Biochemist: A glutamate sits with two aspartates in an acidic patch on the strands of our target, deoxyribose-phosphate aldolase from the Microgenomates group.

The target sequence is: MNSINPKVLDFANHSADATEKDIQKLCEAVLQYGFNSAFVNPIHVKLAKSYVQDKAKVGTVISFPLGQDIRDVKIHSIREAIQDGADELDVVPR

The starting nanobody is: EVQLLESGGGLVQPGGSLRLSCAASGRTSSINTEGWFRQAPGKGREFVATIIVIAGMTYYGDSVKGRFTISRDNSKNTAYLQMNSLRAEDTAVYYCAAALKIIIYFDRGNPNFYWGQGTQVTVSS

Backbone model:
């Protein structure tokens, strides 16, 4: 009998036009199904964290999608996202 | 592939100090996070410390904050855990871990983690 442990899955919406309502729905699904994390754009990290709190992780992307931010901007973005509550960050390479 | 090799474990008296090393080899340019976990006898793995490679930012578990320091020599692809003011409850196997993404607090279930074999630290008089 095969099953998928939802704690190995990240559920994401980091599209360019994601709305706060989209993030709410994403976070509700993460909590309902017990997924590992909600992955969102950096501007939504704080909002996502307010929904999942300590029950799931919040992930984000850095320099998505082009990876073209200069190094100091990447570092600042990383620092700000962590301050906002990000637990995992995917840094897009150049 | 990334391979991790811990060293520096041993027997030390309470109040003593020890420095662990974790040498990374293989596809080391893909590593964005390194960290340490420990597992005491009869307990689950406990997060100890994280360093974010690009930013140099560090994070610590509550039980070791103020006593342990993680650092990294990027030219040698080696992370270090300096352990000061050691206590009997610090006795554990210490595991080095690496991730391809930035992870603030490691957990074992993520398939992008690479783990070392572990090194024993024993704090006893």
């Amino acid at each position: 009998m095969n099953s998928i442990n939802p704690k190995v899955l990240d559920f994401a919406n980091h599209s360019a036009d994601a709305t706060e309502k989209d993030i709410q729905k994403l976070c509700e699904a993460v909590l309902q199904y017990g997924f590992n994390s909600a992955f969102v754009n950096p501007i939504h990290v704080k909002l996502a964290k307010s929904y999942v709190q300590d029950k799931a992780k919040v992930g984000t992307v850095i320099s998505f999608p082009l990876g073209q931010d200069i190094r100091d901007v990447k570092i600042h973005s990383i620092r700000e996202a962590i301050q906002d509550g990000a637990d995992e960050l995917d840094v897009v390479p150049r | 592939e990334v391979q991790l090799l811990e060293s520096g474990g041993g027997l030390v008296q309470p109040g003593g100090s020890l420095r662990l090393s974790c040498a990374a080899s293989g596809r080391t340019s893909s590593i964005n996070t390194e960290g340490w976990f420990r597992q005491a006898p009869g307990k689950g793995r406990e997060f100890v410390a994280t360093i974010i490679v690009i930013a140099g930012m560090t994070y610590y578990g509550d039980s070791v904050k103020g006593r342990f320091t993680i650092s990294r020599d990027n030219s040698k692809n080696t992370a270090y855990l300096q352990m000061n003011s050691l206590r009997a409850e610090d006795t554990a196997v210490y595991y080095c871990a690496a991730a391809l993404k930035i992870i603030i607090y490691f957990d074992r279930g993520n398939p992008n983690f690479y783990w070392g074999q572990g090194t024993q630290v024993t704090v006893s008089s």

How do they meet?

Structural biologist: Every structure and outcome here is computed, and no affinity is measured. Numbering is sequential along each chain, rather than by an antibody scheme.

In the nanobody's CDR3 loop, Lys101 forms salt bridges with that patch: target Asp10, Glu88 and Asp90. Binder Ile102 and Ile104 make backbone hydrogen bonds with target Leu89 and Asp87, much as neighbouring strands do. CDR2 lies against the target's helical residues Arg71, Ile75, Arg79 and Ile82. This design is our initial reference, and any mutant that outperforms the reference replaces it.

Biochemist: What happens with binder Lys101 to Tyr and Asp107 to Trp? The lysine pairs with the acidic patch, the aspartate with target Lys57.

Structural biologist: The mutant ranks far lower, with no reliable placement on the target. Neither aromatic side chain can form a salt bridge, which may explain it.

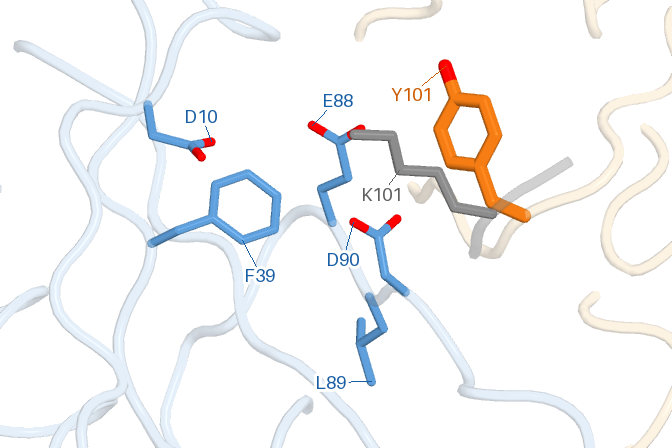
Lys101 to Tyr near target Asp10, Glu88 and Asp90, with the old side chain gray, the new one orange and target residues blue. Each close-up shows one of several predicted models, with close polar atoms joined by dashes; the text follows the consensus of the predictions, so the two can differ.

Biochemist: And Ile52 to Glu with Ile102 to Pro? Ile52 grazes target Ile82, while Ile102 nestles against target Ile78, Leu89 and Val91.

Structural biologist: That is predicted to be severely damaging, and no dependable pose emerges. Proline has no backbone amide hydrogen, so it could disrupt the pairing with Leu89, though the glutamate may contribute.

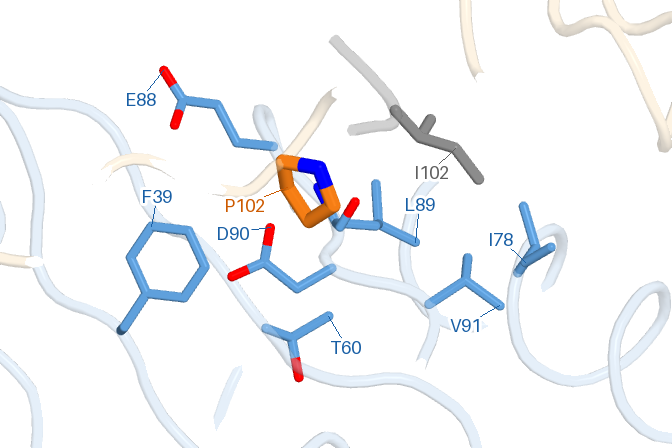
Ile102 to Pro, overlaid on the reference pose, near target Ile78, Leu89 and Val91.

Biochemist: What about Lys101 to Arg at the acidic patch, with Asp107 to Asn? Besides pairing with target Lys57, Asp107 lies near target Glu88.

Structural biologist: This outperforms the start in silico and becomes the reference. Arg101 keeps the salt bridges and adds packing against target Phe39, Glu88 and Leu89, while binder Tyr105 gains contact with target Asp87. Asn107 has no stable partner. Arginine's broad, flat guanidinium group may cover the patch better, and removing Asp107 may ease repulsion from Glu88, but the effects cannot be separated.

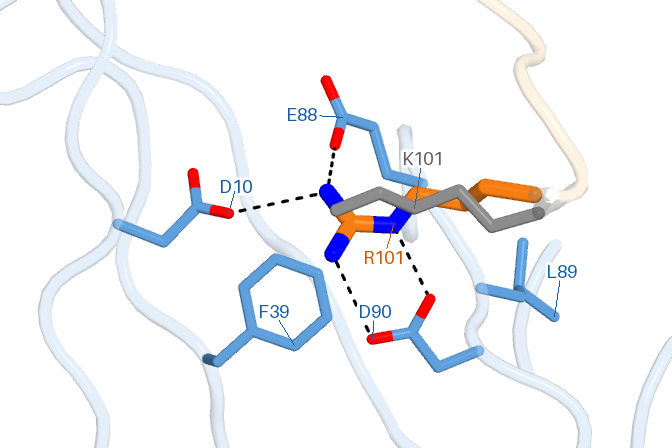
Lys101 to Arg among target Asp10, Phe39, Glu88, Leu89 and Asp90.

Biochemist: How about Tyr59 to His and Ile102 to Met? Tyr59 only brushes target Ile82, and Ile102 occupies the hydrophobic surface around target Leu89.

Structural biologist: It scores far below the reference, leaving the pose unresolved. Methionine is hydrophobic too, but its flexible, unbranched chain may fit that surface poorly.

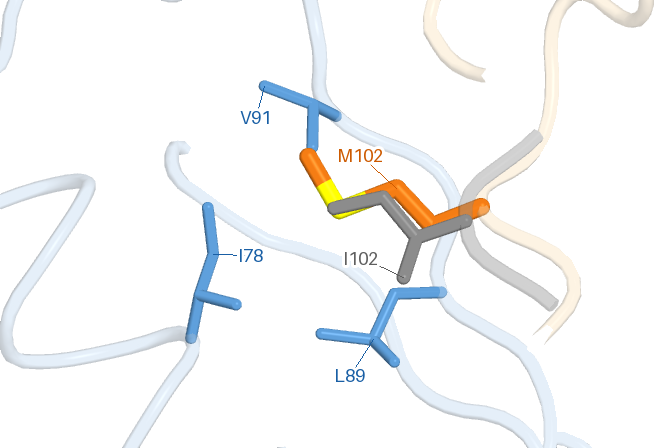
Ile102 to Met beside target Ile78, Leu89 and Val91.

Biochemist: Within CDR2, take Ile52 to Phe and Met57 to Leu. Ile52 skims target Ile82, and Met57 rests on target Arg79 and Ile82.

Structural biologist: Predicted affinity is lower. Phe52 remains marginal, and Leu57 holds Arg79 but loses Ile82, perhaps for lack of reach. Binder Ile54, Arg101 and Tyr105 also lose some packing.

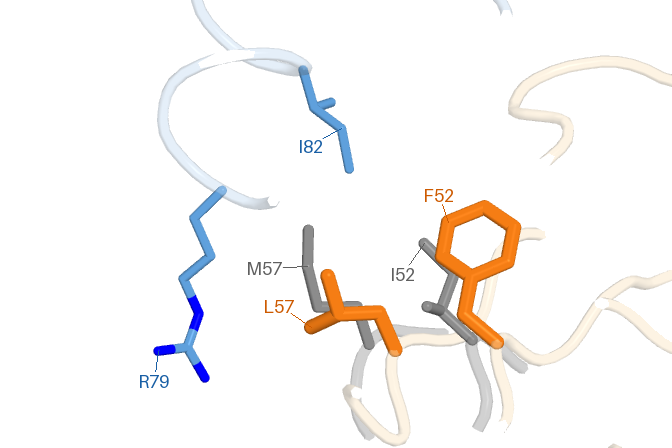
Met57 to Leu and Ile52 to Phe near target Arg79 and Ile82.

Biochemist: And Ala55 to Gly with Ile104 to Val? Ala55 lightly meets target Ile75 and Arg79, while Ile104 lies against target Ile82 and Asp87.

Structural biologist: The pair is predicted to be tolerated, ranking about level, so the reference stays. Val104 preserves the packing and backbone bond, and Gly55 remains peripheral. Binder Met57 trades target Ile82 for Ile78, Ile54 loses its hydrogen bond to target Arg71, and Tyr105 slips off Asp87.

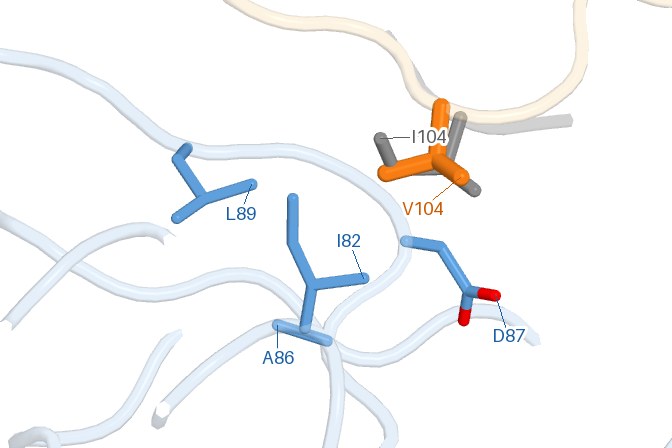
Ile104 to Val beside target Ile82, Ala86, Asp87 and Leu89.

Biochemist: What of Arg101 to Phe and Ile104 to Tyr, where the old residues engage the acidic patch and target Ile82 and Asp87, respectively?

Structural biologist: The mutant underperforms badly in silico and cannot be placed with confidence. Lost charge at 101, excess bulk at 104, or both could be responsible.

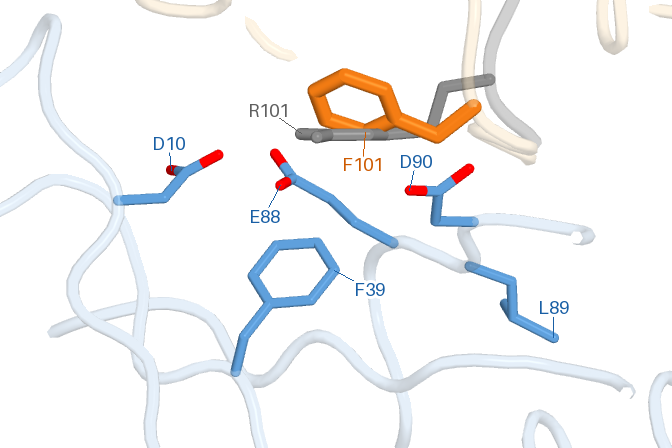
Arg101 to Phe near target Asp10, Phe39, Glu88 and Asp90.

Biochemist: Then Tyr59 to Val, at the fringe of target Ile82, with Arg101 to Asn at the acidic patch?

Structural biologist: It ranks far lower, without a trustworthy pose. Asparagine is polar but short and neutral, so it probably cannot stand in for the salt bridges.

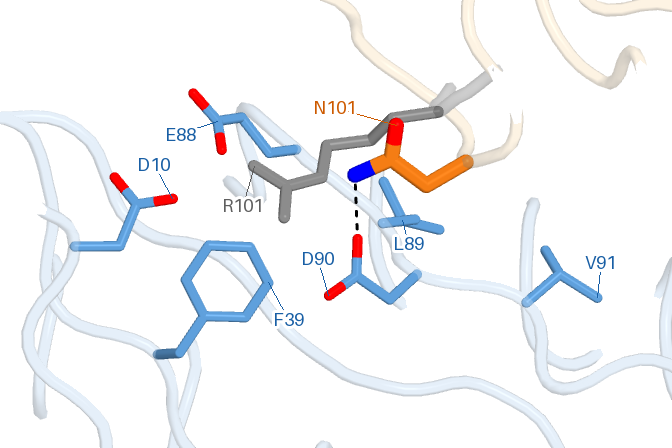
Arg101 to Asn near target Asp10, Glu88 and Asp90.

Biochemist: Consider Ile102 to Leu and Tyr105 to Trp. Ile102 sits on the hydrophobic surface, and Tyr105 contacts target Lys57, Asp87 and Glu88, hydrogen bonding to the last.

Structural biologist: Predicted affinity is much lower, and the placement is uncertain. Leucine only moves a branch, but branching next to the backbone favors a strand shape and may matter here. The larger tryptophan could equally be at fault.

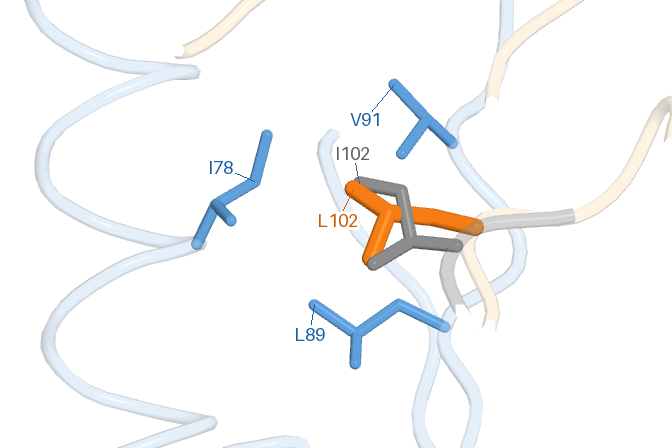
Ile102 to Leu beside target Ile78, Leu89 and Val91.

Biochemist: And Ile54 to Lys with Ile102 to Gly? Ile54 touches target Ile75 and has a backbone hydrogen bond to target Arg71, while Ile102 covers the hydrophobic surface.

Structural biologist: This scores far below the reference, with no convincing complex. Glycine leaves nothing to pack, and lysine might be repelled by Arg71 and its basic neighbours.

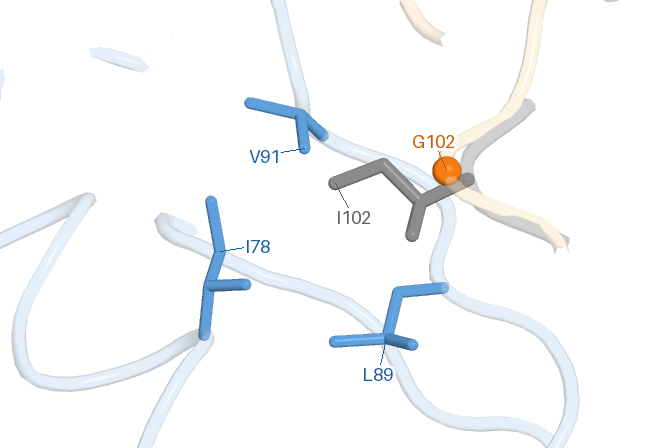
Ile102 to Gly, overlaid on the reference pose, near target Ile78, Leu89 and Val91.

Biochemist: How does Ile104 to Phe fare with Pro111 to Gly? Ile104 meets target Ile82 and Asp87, whereas Pro111 has no lasting contact.

Structural biologist: The pair is predicted to be highly damaging, and no pose is secure. A ring may crowd position 104, as suspected for tyrosine, and glycine may loosen the loop.

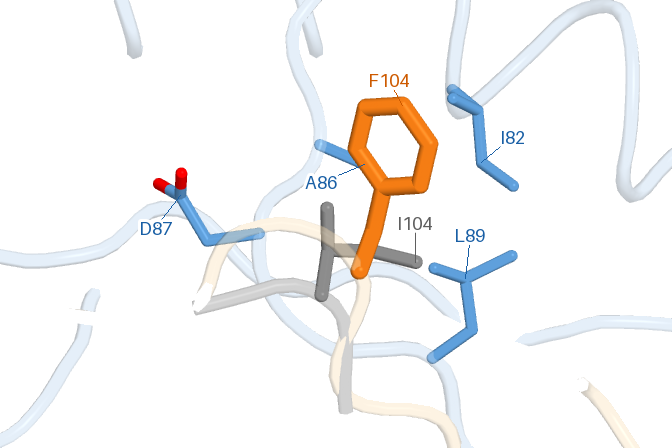
Ile104 to Phe beside target Ile82, Ala86, Asp87 and Leu89.

Biochemist: What about Ile104 to Val at that same spot, now with Asn110 to Leu? Asn110 just reaches target Glu88.

Structural biologist: It ranks higher, and both changes enter the reference. Val104 keeps its packing and backbone bond, Leu110 makes no consistent contact, and Arg101 loses its packing against target Leu89. These contacts do not explain the gain, and valine is never tested alone.

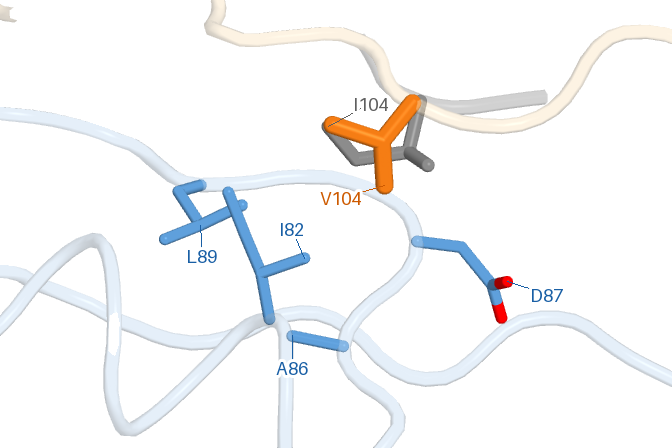
Ile104 to Val near target Ile82, Ala86, Asp87 and Leu89.

Biochemist: Now Val104 to Lys and Arg108 to Glu? Val104 holds target Ile82 and Asp87, and Arg108 forms a salt bridge with Asp87 while lying near target Lys49.

Structural biologist: This underperforms the reference in silico. The pose shifts, Lys104 only grazes those partners without the backbone bond, and Glu108 has no regular contact. Binder Tyr105 loses much of its hold too. Lysine may suit Ile82 poorly, and reversing the charge at 108 probably adds to the cost.

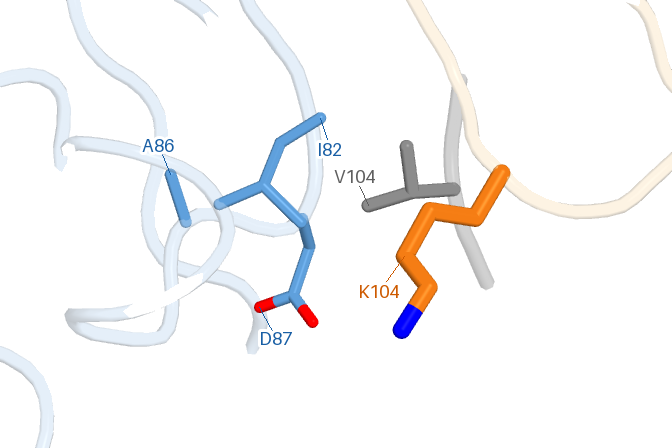
Val104 to Lys beside target Ile82, Ala86 and Asp87.

Biochemist: And Tyr59 to Asp with Arg101 to Ser, at the glancing contact with target Ile82 and the salt bridges to the acidic patch?

Structural biologist: The mutant scores below the reference. Ser101 hydrogen bonds to target Glu88 and Asp90, Asp59 is disengaged, and binder Tyr105 lets go of Glu88. Hydrogen bonds may partly replace the salt bridges. Why serine retains a pose when asparagine does not is unclear, as those mutants also differ elsewhere.

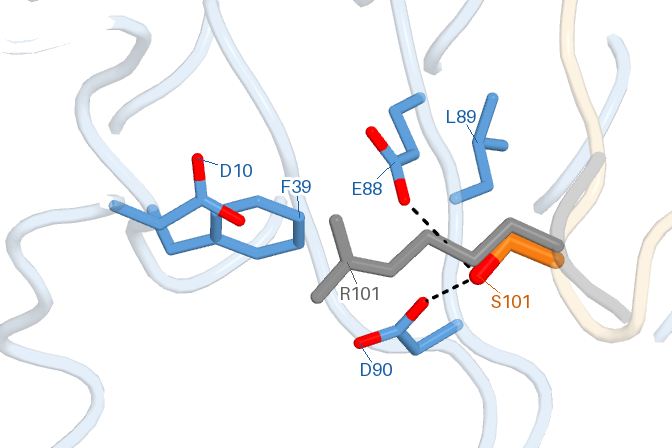
Arg101 to Ser near target Asp10, Glu88 and Asp90.

Biochemist: Take Ile52 to Val and Tyr105 to Glu. Ile52 hardly reaches target Ile82, while Tyr105 lies across target Lys57, Asp87 and Glu88.

Structural biologist: The combination is predicted to be advantageous and becomes the reference. Val52 has no persistent contact, and Glu105 rests against Asp87 despite their like charges. Binder Arg101 regains target Leu89, and Arg108 adds a hydrogen bond to the backbone of target Ala56. The benefit may therefore be indirect, through the way CDR3 settles.

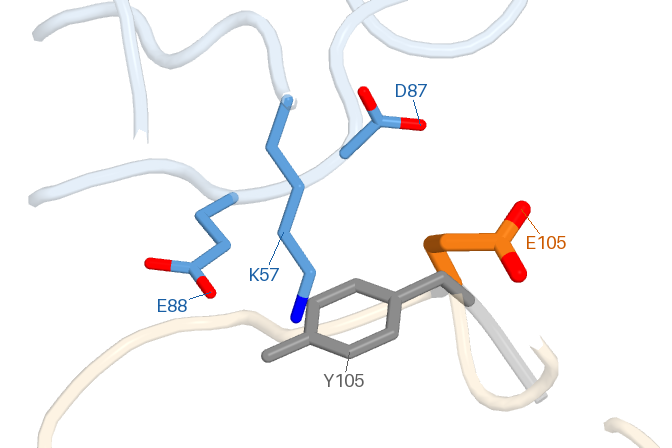
Tyr105 to Glu beside target Lys57, Asp87 and Glu88.

Biochemist: What about Ile54 to Leu and Arg108 to Pro? Binder Ile54 now contacts target Arg71, Lys74 and Ile75. Arg108 bonds to the backbone of target Asp54 and Ala56 and pairs with target Asp87.

Structural biologist: Predicted affinity is far lower. Leu54 lies against target Arg71, Ile75 and Ile78 without the backbone hydrogen bond. Pro108 finds no stable partner, and binder Glu105 loses its packing on Asp87. Losing the arginine's network is a plausible cause, though leucine may share the blame.

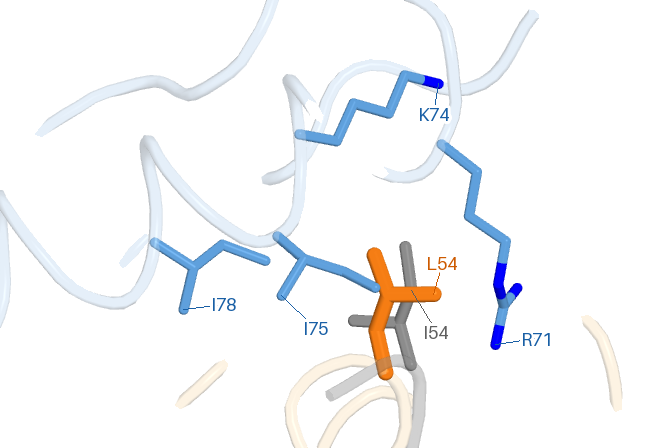
Ile54 to Leu near target Arg71, Lys74, Ile75 and Ile78.

Biochemist: And Ile102 to Tyr on the hydrophobic surface, with Glu105 to Tyr beside target Asp87?

Structural biologist: It ranks far lower and yields no credible pose. Earlier references accommodate Tyr105, so the large, partly polar ring at 102 is the likelier problem.

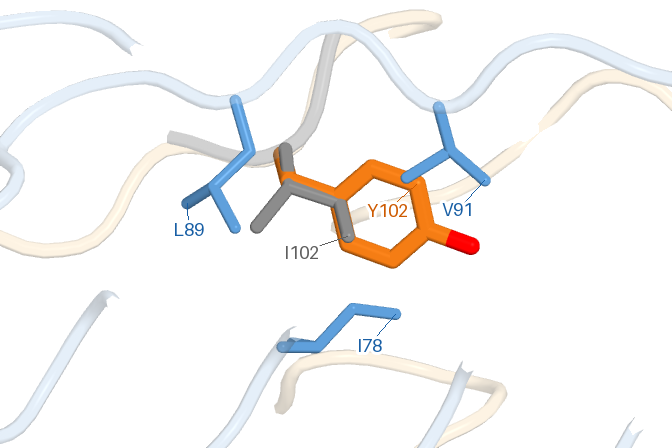
Ile102 to Tyr beside target Ile78, Leu89 and Val91.

Biochemist: What happens with Arg101 to Pro and Ile102 to Ser, spanning the acidic patch and the hydrophobic surface?

Structural biologist: That underperforms heavily in silico, with the arrangement left undefined. Removing both the charge and the neighbouring hydrophobic side chain probably leaves this stretch little to anchor it.

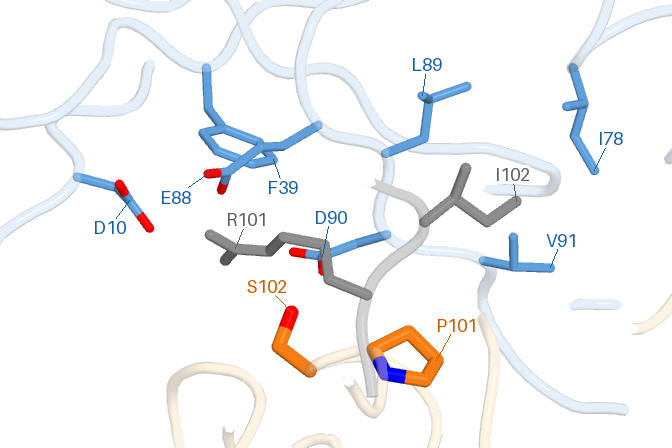
Arg101 to Pro and Ile102 to Ser, overlaid on the reference pose, near target Asp10, Ile78, Glu88, Leu89 and Asp90.

Biochemist: And Tyr59 to Phe, which borders target Ile82, with Ile102 to Pro, where the backbone pairs with target Leu89?

Structural biologist: It scores far below the reference, with no reliable pose. Phenylalanine merely removes a hydroxyl from a peripheral residue, so suspicion falls on proline disturbing the backbone pairing and packing.

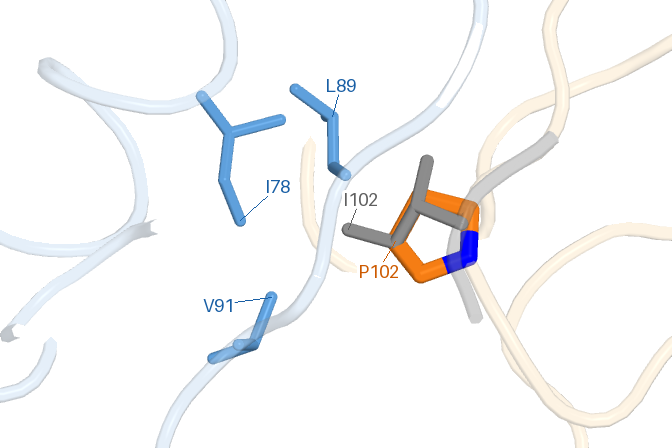
Ile102 to Pro beside target Ile78, Leu89 and Val91.

Biochemist: Which design ranks highest overall?

Structural biologist: The one carrying Ile52 to Val, Lys101 to Arg, Ile104 to Val, Tyr105 to Glu, Asp107 to Asn and Asn110 to Leu. It scores far above the start, although confidence in its predicted interface is only moderate.

Its sequence is: EVQLLESGGGLVQPGGSLRLSCAASGRTSSINTEGWFRQAPGKGREFVATIVVIAGMTYYGDSVKGRFTISRDNSKNTAYLQMNSLRAEDTAVYYCAAALRIIVEFNRGLPNFYWGQGTQVTVSS

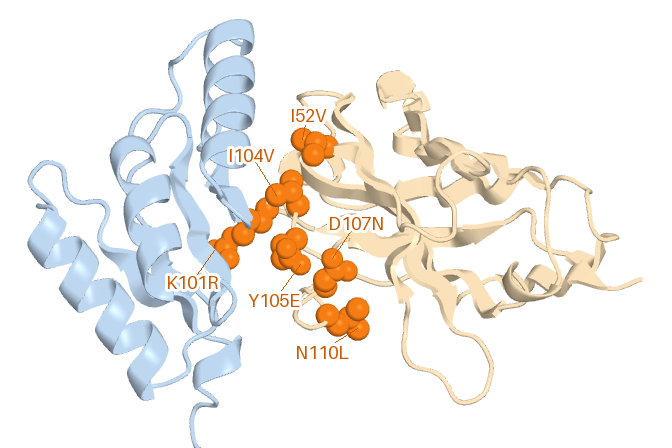
The whole final complex, with the target pale blue, the binder pale orange and side chains that differ from the start as orange spheres.

Biochemist: So what does this target want from a binder?

Structural biologist: The predictions favor a CDR3 that pairs its backbone with target Asp87 and Leu89. Binder position 101 is best filled by a long, positive side chain facing target Asp10, Glu88 and Asp90, with arginine in the highest-ranked designs. At 102 they favor isoleucine against target Ile78, Leu89 and Val91, since every mutant replacing it ranks far lower. Compact valine or isoleucine suits 104 beside target Ile82, and arginine at 108 reaches target Asp87 and nearby backbone. In CDR2, Ile54 and Met57 supply packing along the target's helix.

The predictions argue against removing the charge at 101 or 108, placing proline in the paired stretch, or putting rings or lysine at 104. Because the changes come in pairs, each preference remains an inference.